# Sequence changes in a minibinder against a PaaI family thioesterase

The target was a PaaI family thioesterase from Actinomycetota.

Target sequence: MTHERSLFVPWDRPSPMLDAIGGFARHVSDPLRAGFTVDAPKTNARGLLHGGVIAAIGDVAIGYALAVRSDPPAGLVTVNLSCDLLGTARAGDWVDVLITPTRAGRRLAAGTATFTSTRVIAHVTALFMPAVPVGGPTGDRAAVAS

Starting binder sequence: SYSEAELRAMLRLPRRLKAAIVELAEEKGMTVTLVGGEYSITVDMPDDDPEKEEVDELVEDMLEMLNP

In silico complex, binder last:
Amino acid sequence: MTHERSLFVPWDRPSPMLDAIGGFARHVSDPLRAGFTVDAPKTNARGLLHGGVIAAIGDVAIGYALAVRSDPPAGLVTVNLSCDLLGTARAGDWVDVLITPTRAGRRLAAGTATFTSTRVIAHVTALFMPAVPVGGPTGDRAAVAS
Amino acid sequence: SYSEAELRAMLRLPRRLKAAIVELAEEKGMTVTLVGGEYSITVDMPDDDPEKEEVDELVEDMLEMLNP
């Protein structure tokens, strides 16, 4: 275990999906940094990090980093999520997650996450829009008119 | 630590995100054109459409990401 892992704290929850996969950690002060140990809920039958777990953690971590900057009032909605699965990690490995936010605009936000163990094992890219408030006069009108 | 040039390179939009933005624009009925490495987006909607400001803001965000 390296000294830099002491700078990571458990992700503040609640999320049934994240609970089911054993959660992940965020950096104490840098919203662009996250990480996790590949524990049992994160593995496939062969003890390797599951690609679906990479996608799920990437979605949450990128969205958080973008939301910290823009503080969207109703949150963000994922409109595209893509993964390049380039390598593997084993049970017990630490995986570092580095977010590179591209832009958090008024109507569109985008970013990437690079997953690294001994080498880069994945890239996740994500595109988000602000959530539409439910029940508001303005938000409701667009949905009803269609 | 990273130099300013390296930080700017790290902020470049990946090809997959550019493709996703173009696909989103086309799904919303926008026309996307790429000429000489420059993206442009046109939208066929009246100037007095009540959603015009929201659409213009979305197009602005798309173009800022597509043409850094």

Nothing here was measured: the structures were predicted, and each change's effect on binding was inferred from the modelled interface.

## p.Pro14Arg

Binder Pro14, in the first helix, rested against target Thr112. With arginine in its place, predicted affinity rose, and this became the working design.

Arg14 itself found no lasting partner, but the binder shifted on the target. Binder Arg12 gained a salt bridge to target Asp84, while binder Leu13 left target Thr102 and settled against Asp84 and His123. Proline lacks the backbone NH that a helix uses for hydrogen bonding, so removing it may have let the helix seat itself better.

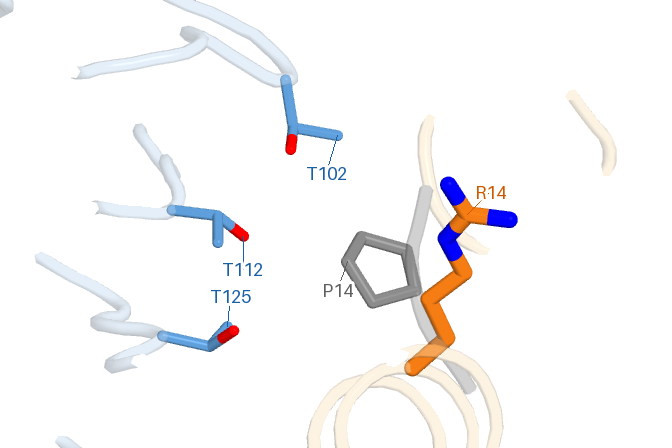
The p.Pro14Arg site, with the old side chain in gray, the new one in orange and target Thr102, Thr112 and Thr125 in blue. In every panel, a dashed line is a polar contact in that particular model; the discussion ignores those that don't recur across predictions.

## p.Leu13Glu

Binder Leu13, now lying across target Ser82, Cys83, Asp84 and His123, was changed to glutamate. This was predicted to weaken binding, so leucine stayed.

Glu13 hydrogen-bonded to His123 and still leaned on it, but lost the rest of the patch. A carboxylate was probably a poor neighbor for the acidic Asp84, and the new bond apparently did not repay the lost packing.

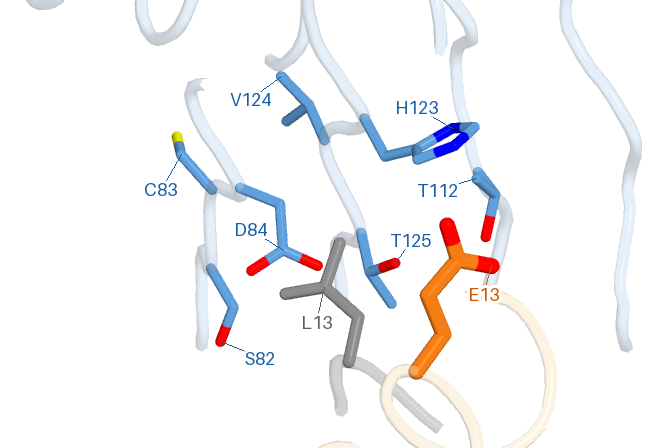
The p.Leu13Glu change beside target Ser82, Cys83, Asp84 and His123.

## p.Met65Ile

In the second helix, binder Met65 touched target Arg103, Leu108, Ala109, Ala110 and Leu127. Predicted affinity rose when it became isoleucine, and the change joined the working design.

Ile65 covered a smaller patch, made up of target Thr102, Arg103 and Leu108, so wider contact was not the explanation. Isoleucine is nonpolar like methionine but less flexible, and it may have filled this spot at a lower cost in side-chain freedom.

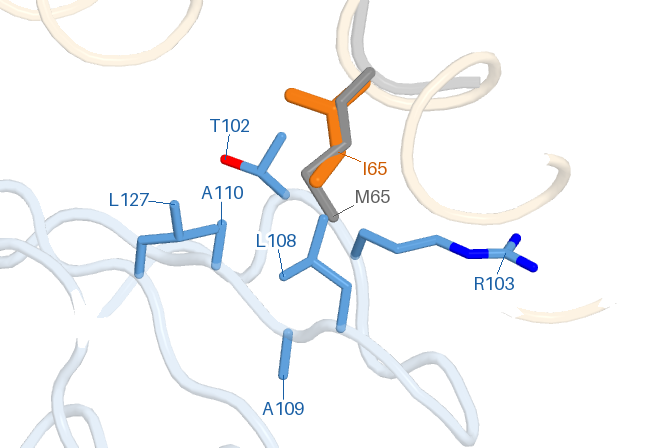
The p.Met65Ile change among target Thr102, Arg103, Leu108, Ala109, Ala110 and Leu127.

## p.Asp61Gln and p.Ile65Asn

This design put glutamine at binder position 61 and asparagine at 65. Asp61 had formed a salt bridge with target Arg103, touched Gly105 and Leu108, and hydrogen-bonded to the backbone of Arg106, Arg107 and Leu108. Ile65 had sat against target Thr102, Arg103 and Leu108. Predicted affinity fell sharply, and both changes were dropped.

The binder could no longer be placed reliably on the target. Losing a charged anchor and a nonpolar contact together was a plausible cause, though their shares could not be separated.

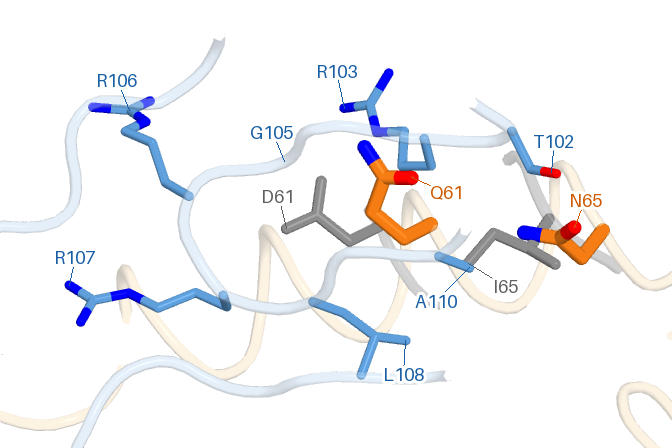
The p.Asp61Gln and p.Ile65Asn variant laid onto the earlier design's pose, near target Thr102, Arg103 and Gly105 to Leu108.

## p.Leu17Val and p.Glu64Tyr

Binder Leu17, which touched target Ala110, Thr125 and Leu127, became valine, and binder Glu64, which leaned on target Arg103, became tyrosine. The pair was predicted to weaken binding and was not kept.

Tyr64 still met Arg103, but Val17 reached only Thr125. Binder Glu6 also lost target Val120, and binder Ala9 lost target Asp84 and Leu86. Valine may have been too short to span this part of the sheet, although the tyrosine could have contributed.

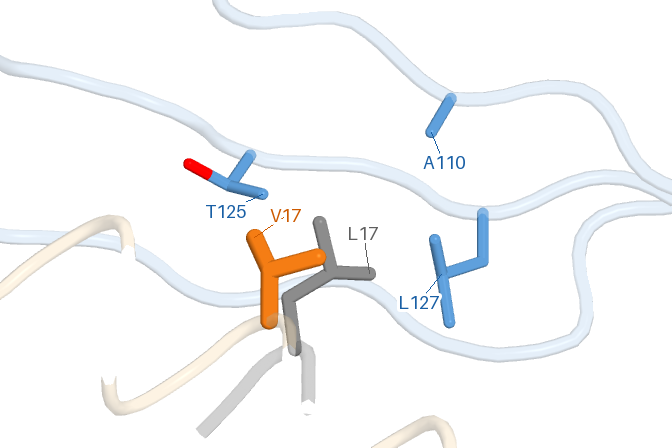
The p.Leu17Val change facing target Ala110, Thr125 and Leu127.

## p.Asp61Glu

Binder Asp61, which paired with target Arg103 and held the backbone of Arg106 to Leu108, was lengthened to glutamate. Predicted affinity fell, so the working design kept aspartate.

Glu61 preserved the backbone hydrogen bonds but lost the packing against Leu108 and the salt bridge to Arg103, which paired with binder Glu64 instead. Since the charge was unchanged, the extra methylene probably fitted the loop less well.

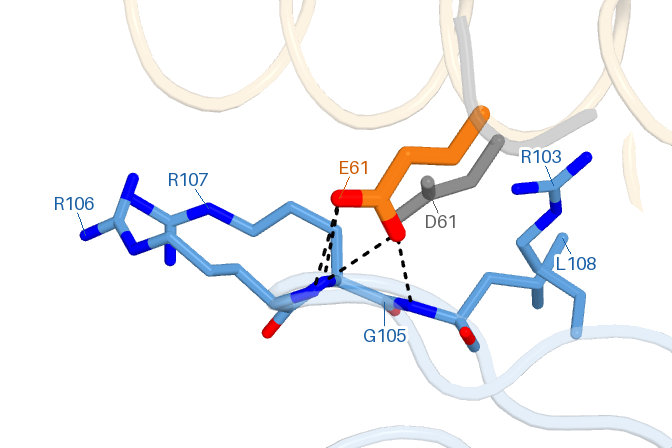
The p.Asp61Glu change beside target Arg103 and Gly105 to Leu108.

## p.Ile65Glu

Glutamate replaced binder Ile65 at its contact with target Thr102, Arg103 and Leu108. The change was predicted to weaken binding greatly and was discarded.

Glu65 touched only Thr102, with a hydrogen bond. Elsewhere, binder Leu13 gained target Thr112 and binder Glu64 paired with Arg103, but binder Glu6 and Ala9 lost their contacts. Even with an arginine nearby, this position seemed to need nonpolar contact with Leu108 more than a negative charge.

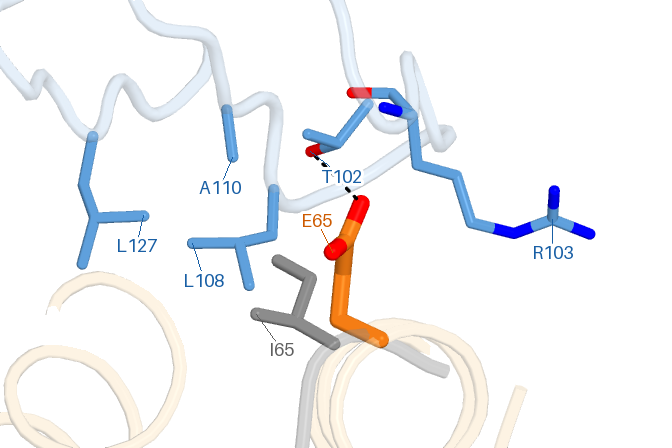
The p.Ile65Glu change near target Thr102, Arg103 and Leu108.

## p.Ala20Arg

Binder Ala20, which sat against target Asn80, became arginine. Predicted affinity fell, and alanine was retained.

Arg20 touched the same residue and gained no new partner. The contacts did not explain the loss, though a long, charged side chain may have been harder to accommodate there.

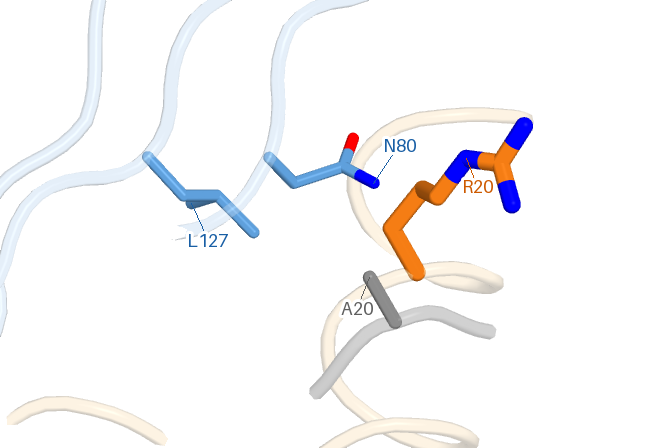
The p.Ala20Arg change with target Asn80 and Leu127.

## p.Ala9Ser and p.Glu54Asn

Serine replaced binder Ala9, which touched target Asp84 and Leu86, and asparagine replaced binder Glu54, which formed a salt bridge with target Arg107. Together they were predicted to strengthen binding, and both entered the working design.

Ser9 kept alanine's contacts and added a hydrogen bond to Asp84. Asn54 stayed against Arg107, with a hydrogen bond in place of the salt bridge. Binder Leu13 also traded target Cys83 for Thr125. A small hydroxyl donor suits a neighboring carboxylate, but either change could have produced the gain.

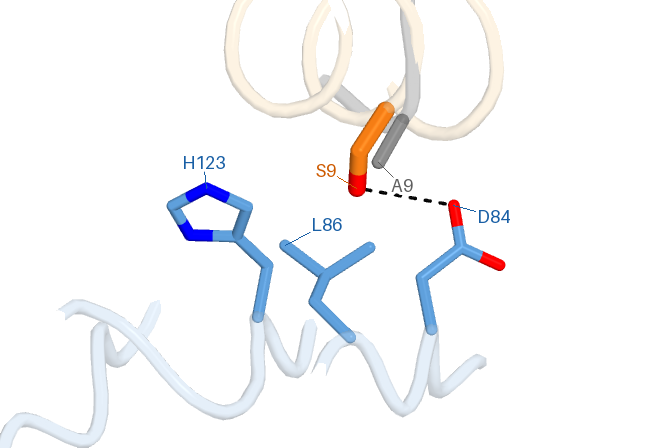
The p.Ala9Ser change beside target Asp84, Leu86 and His123.

## p.Met62Lys

Binder Met62, in contact with target Leu108, was changed to lysine. Predicted affinity fell steeply, and methionine stayed.

No dependable bound arrangement emerged. Lysine is similar in length to methionine, so the likely problem was its charge, placed against a nonpolar residue where water might have had little access.

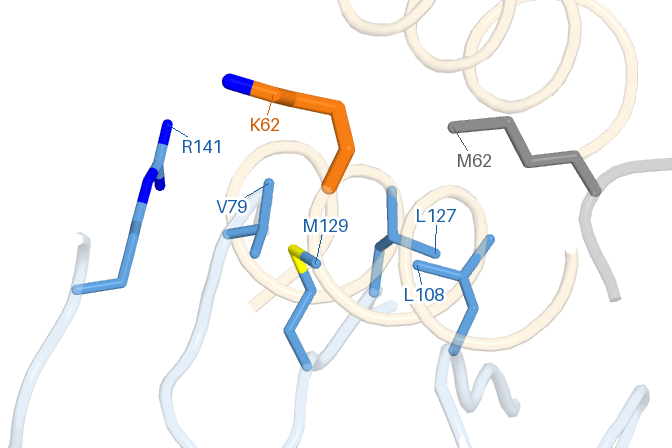
The p.Met62Lys variant laid onto the earlier design's pose, near target Leu108, Leu127 and Met129.

## p.Leu34Lys

Binder Leu34, in the first strand, had no consistent contact with the target. Changing it to lysine left predicted affinity about the same, and the change was not carried forward.

Lys34 did not engage the target either, which probably explained why a charge was tolerated here.

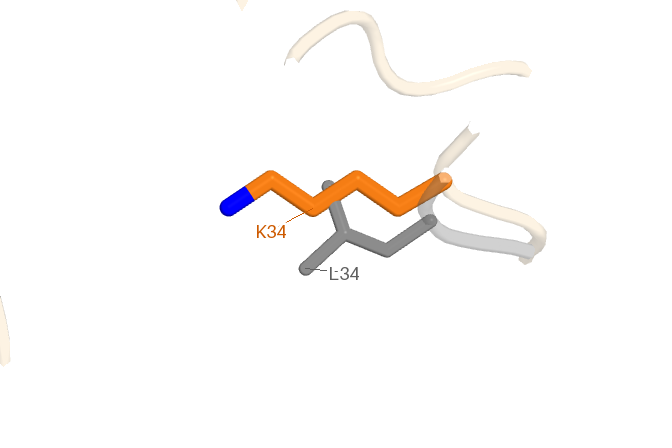
The p.Leu34Lys change, with no target residue close enough to be drawn.

## p.Leu17Tyr and p.Leu58Ala

Binder Leu17, lying on target Ala110, Thr125 and Leu127, became tyrosine, while binder Leu58, against target Arg107 and Met129, became alanine. This design was predicted to weaken binding severely, so both leucines remained.

The modelled placement was too uncertain to read contacts from. Tyrosine may have crowded the sheet while alanine left a gap, but neither change was tested alone.

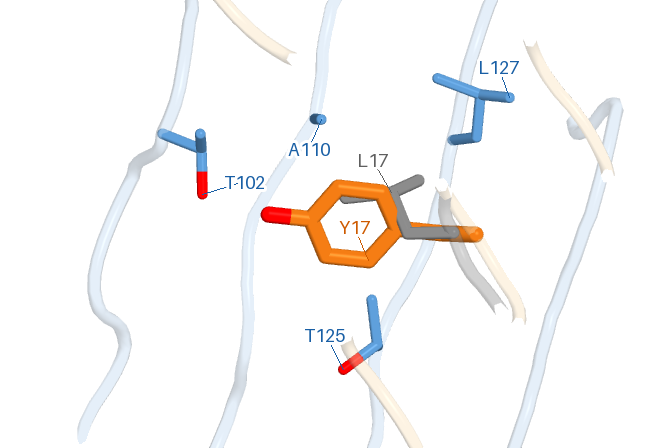
The p.Leu17Tyr change with target Thr102, Ala110, Thr125 and Leu127.

## p.Leu17Lys and p.Glu27Leu

Here lysine replaced binder Leu17 over target Ala110, Thr125 and Leu127, and leucine replaced binder Glu27, which only grazed target Arg141. There was a large fall in predicted affinity, and neither change was kept.

Lys17 hydrogen-bonded to target Thr102 and still touched Thr125, but gave up Ala110 and Leu127. Leu27 had no stable partner. Binder Leu13 lost target Thr125, and binder Met62 lost target Leu108. A charge on the nonpolar patch seemed the likelier cause, although the paired change left that unproven.

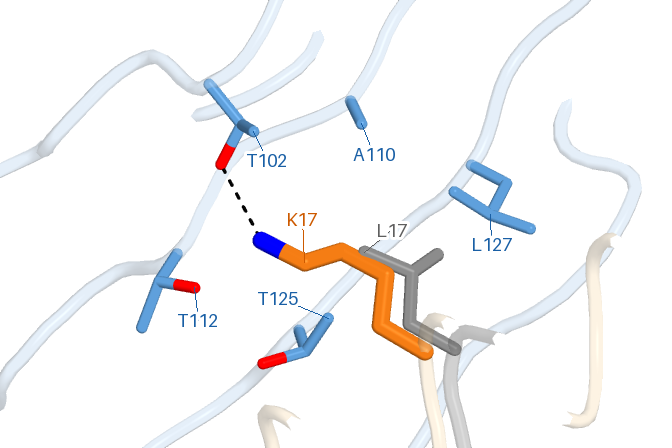
The p.Leu17Lys change facing target Thr102, Ala110, Thr125 and Leu127.

## p.Ile21Lys

Binder Ile21, nestled against target Leu108 and Leu127, was changed to lysine. Predicted affinity fell sharply, and the working design kept isoleucine.

The prediction gave no trustworthy docking position. Leucine side chains offer nothing to compensate a buried charge, which probably made lysine costly here.

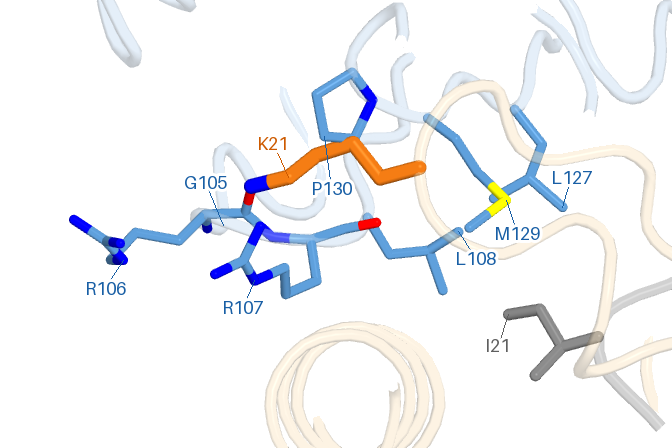
The p.Ile21Lys variant laid onto the earlier design's pose, near target Leu108, Leu127 and Met129.

## p.Glu6Asp

Binder Glu6, which touched target Val120, was shortened to aspartate. Predicted affinity was essentially unchanged, and glutamate stayed.

Asp6 still reached Val120, although binder Leu13 lost its contact with target Thr125. Either acid appeared adequate at this end of the interface.

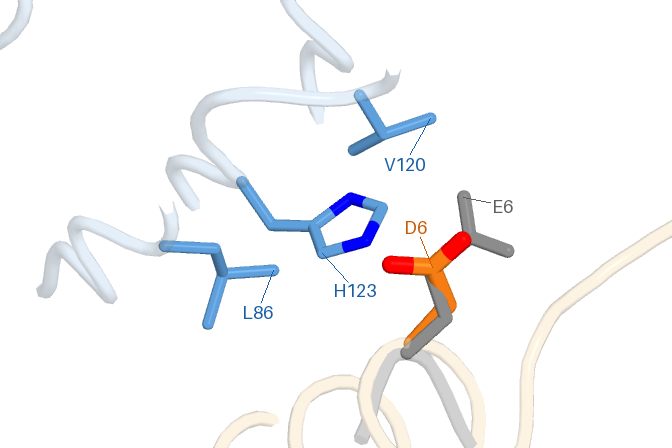
The p.Glu6Asp change near target Leu86, Val120 and His123.

## p.Ile65Gln

Glutamine took the place of binder Ile65 against target Thr102, Arg103 and Leu108. It was predicted to weaken binding greatly and was set aside.

Gln65 hydrogen-bonded to Thr102 and the backbone of Arg103 but lost isoleucine's packing. Arg103 also switched its salt bridge from binder Asp61 to Glu64. Since neutral glutamine and charged glutamate both fared badly, the shared problem was probably the loss of nonpolar contact.

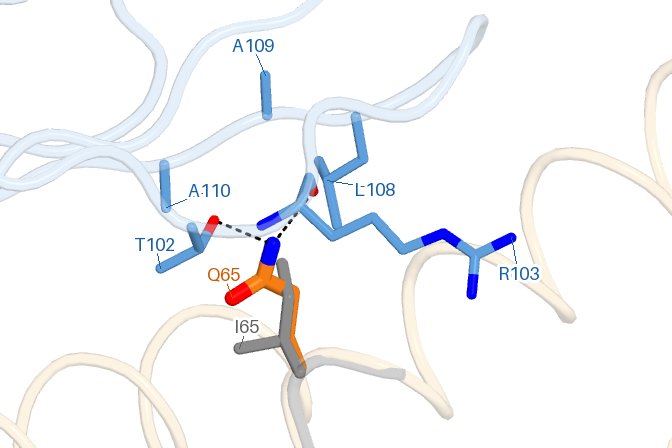
The p.Ile65Gln change among target Thr102, Arg103 and Leu108 to Ala110.

## p.Leu58Ile

Binder Leu58, which touched target Arg107 and Met129, became its isomer isoleucine. Predicted affinity fell, so leucine was retained.

Ile58 kept Arg107 but missed Met129, and binder Ile21 lost target Leu108. Branching closer to the backbone probably altered the side chain's reach and disturbed the packing around it.

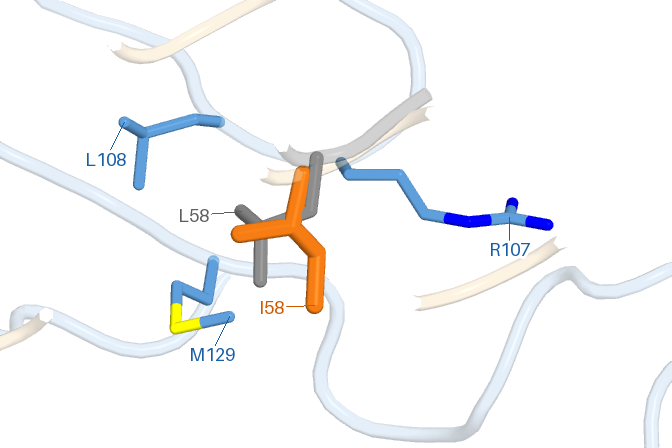
The p.Leu58Ile change beside target Arg107, Leu108 and Met129.

## p.Leu24Ile

Binder Leu24, resting on target Met129, was changed to isoleucine. Predicted affinity held roughly steady, and the change was not adopted.

Ile24 only brushed target Val79, Leu127 and Met129, and binder Lys28 lost its contact with Met129. Close packing from these two binder positions apparently mattered little.

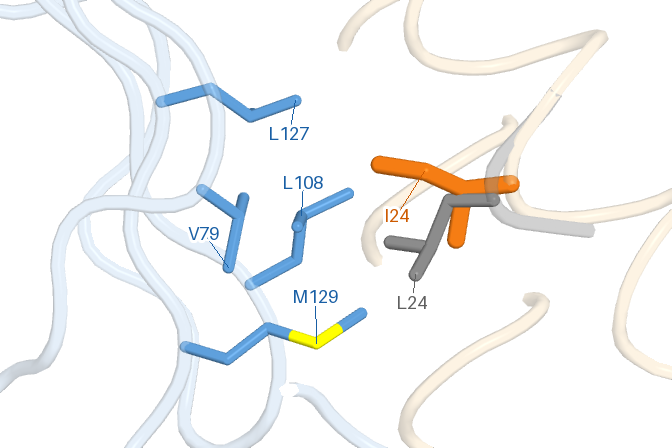
The p.Leu24Ile change near target Val79, Leu108, Leu127 and Met129.

## The final design and what the target favored

The best design carried p.Ala9Ser, p.Pro14Arg, p.Glu54Asn and p.Met65Ile. Its predicted affinity was far above that of the starting binder, and its interface was modelled with confidence.

Final binder sequence: SYSEAELRSMLRLRRRLKAAIVELAEEKGMTVTLVGGEYSITVDMPDDDPEKENVDELVEDMLEILNP

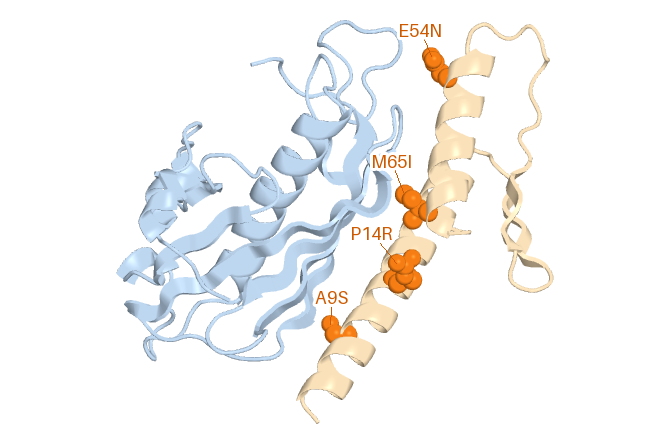
The whole final complex, with the target in pale blue, the binder in pale orange and the side chains that differ from the start as orange spheres.

The predictions favored two helices presenting a nonpolar face to target Leu108, Ala110, Leu127 and Met129. Binder Leu17, Ile21, Leu58, Met62 and Ile65 supplied that face. Shape mattered as well as hydrophobicity: leucine did better than isoleucine at 58, and isoleucine better than methionine at 65. Every design that replaced Leu17 lost predicted affinity, though each carried a second change.

Around that core, the predictions favored short, well-placed polar groups. Binder Asp61 held the backbone of target Arg106 to Leu108 and paired with Arg103, a role glutamate filled less well. Binder Glu57 formed salt bridges with target Arg106 and Arg107, but was never varied. Binder Ser9 and Asn54, favored as a pair, hydrogen-bonded to target Asp84 and Arg107. Target Asp84 also paired with binder Arg12 and Arg16, beside the packing of binder Leu13, and in that helix arginine was preferred to proline at 14.

The changes to avoid, by these predictions, were lysine at binder positions 21 and 62, polar side chains at 65, glutamate at 13 and arginine at 20. New hydrogen bonds at 13 and 65 did not make up for lost packing. Positions 6, 24 and 34 tolerated the one substitution tried at each, with no clear predicted gain.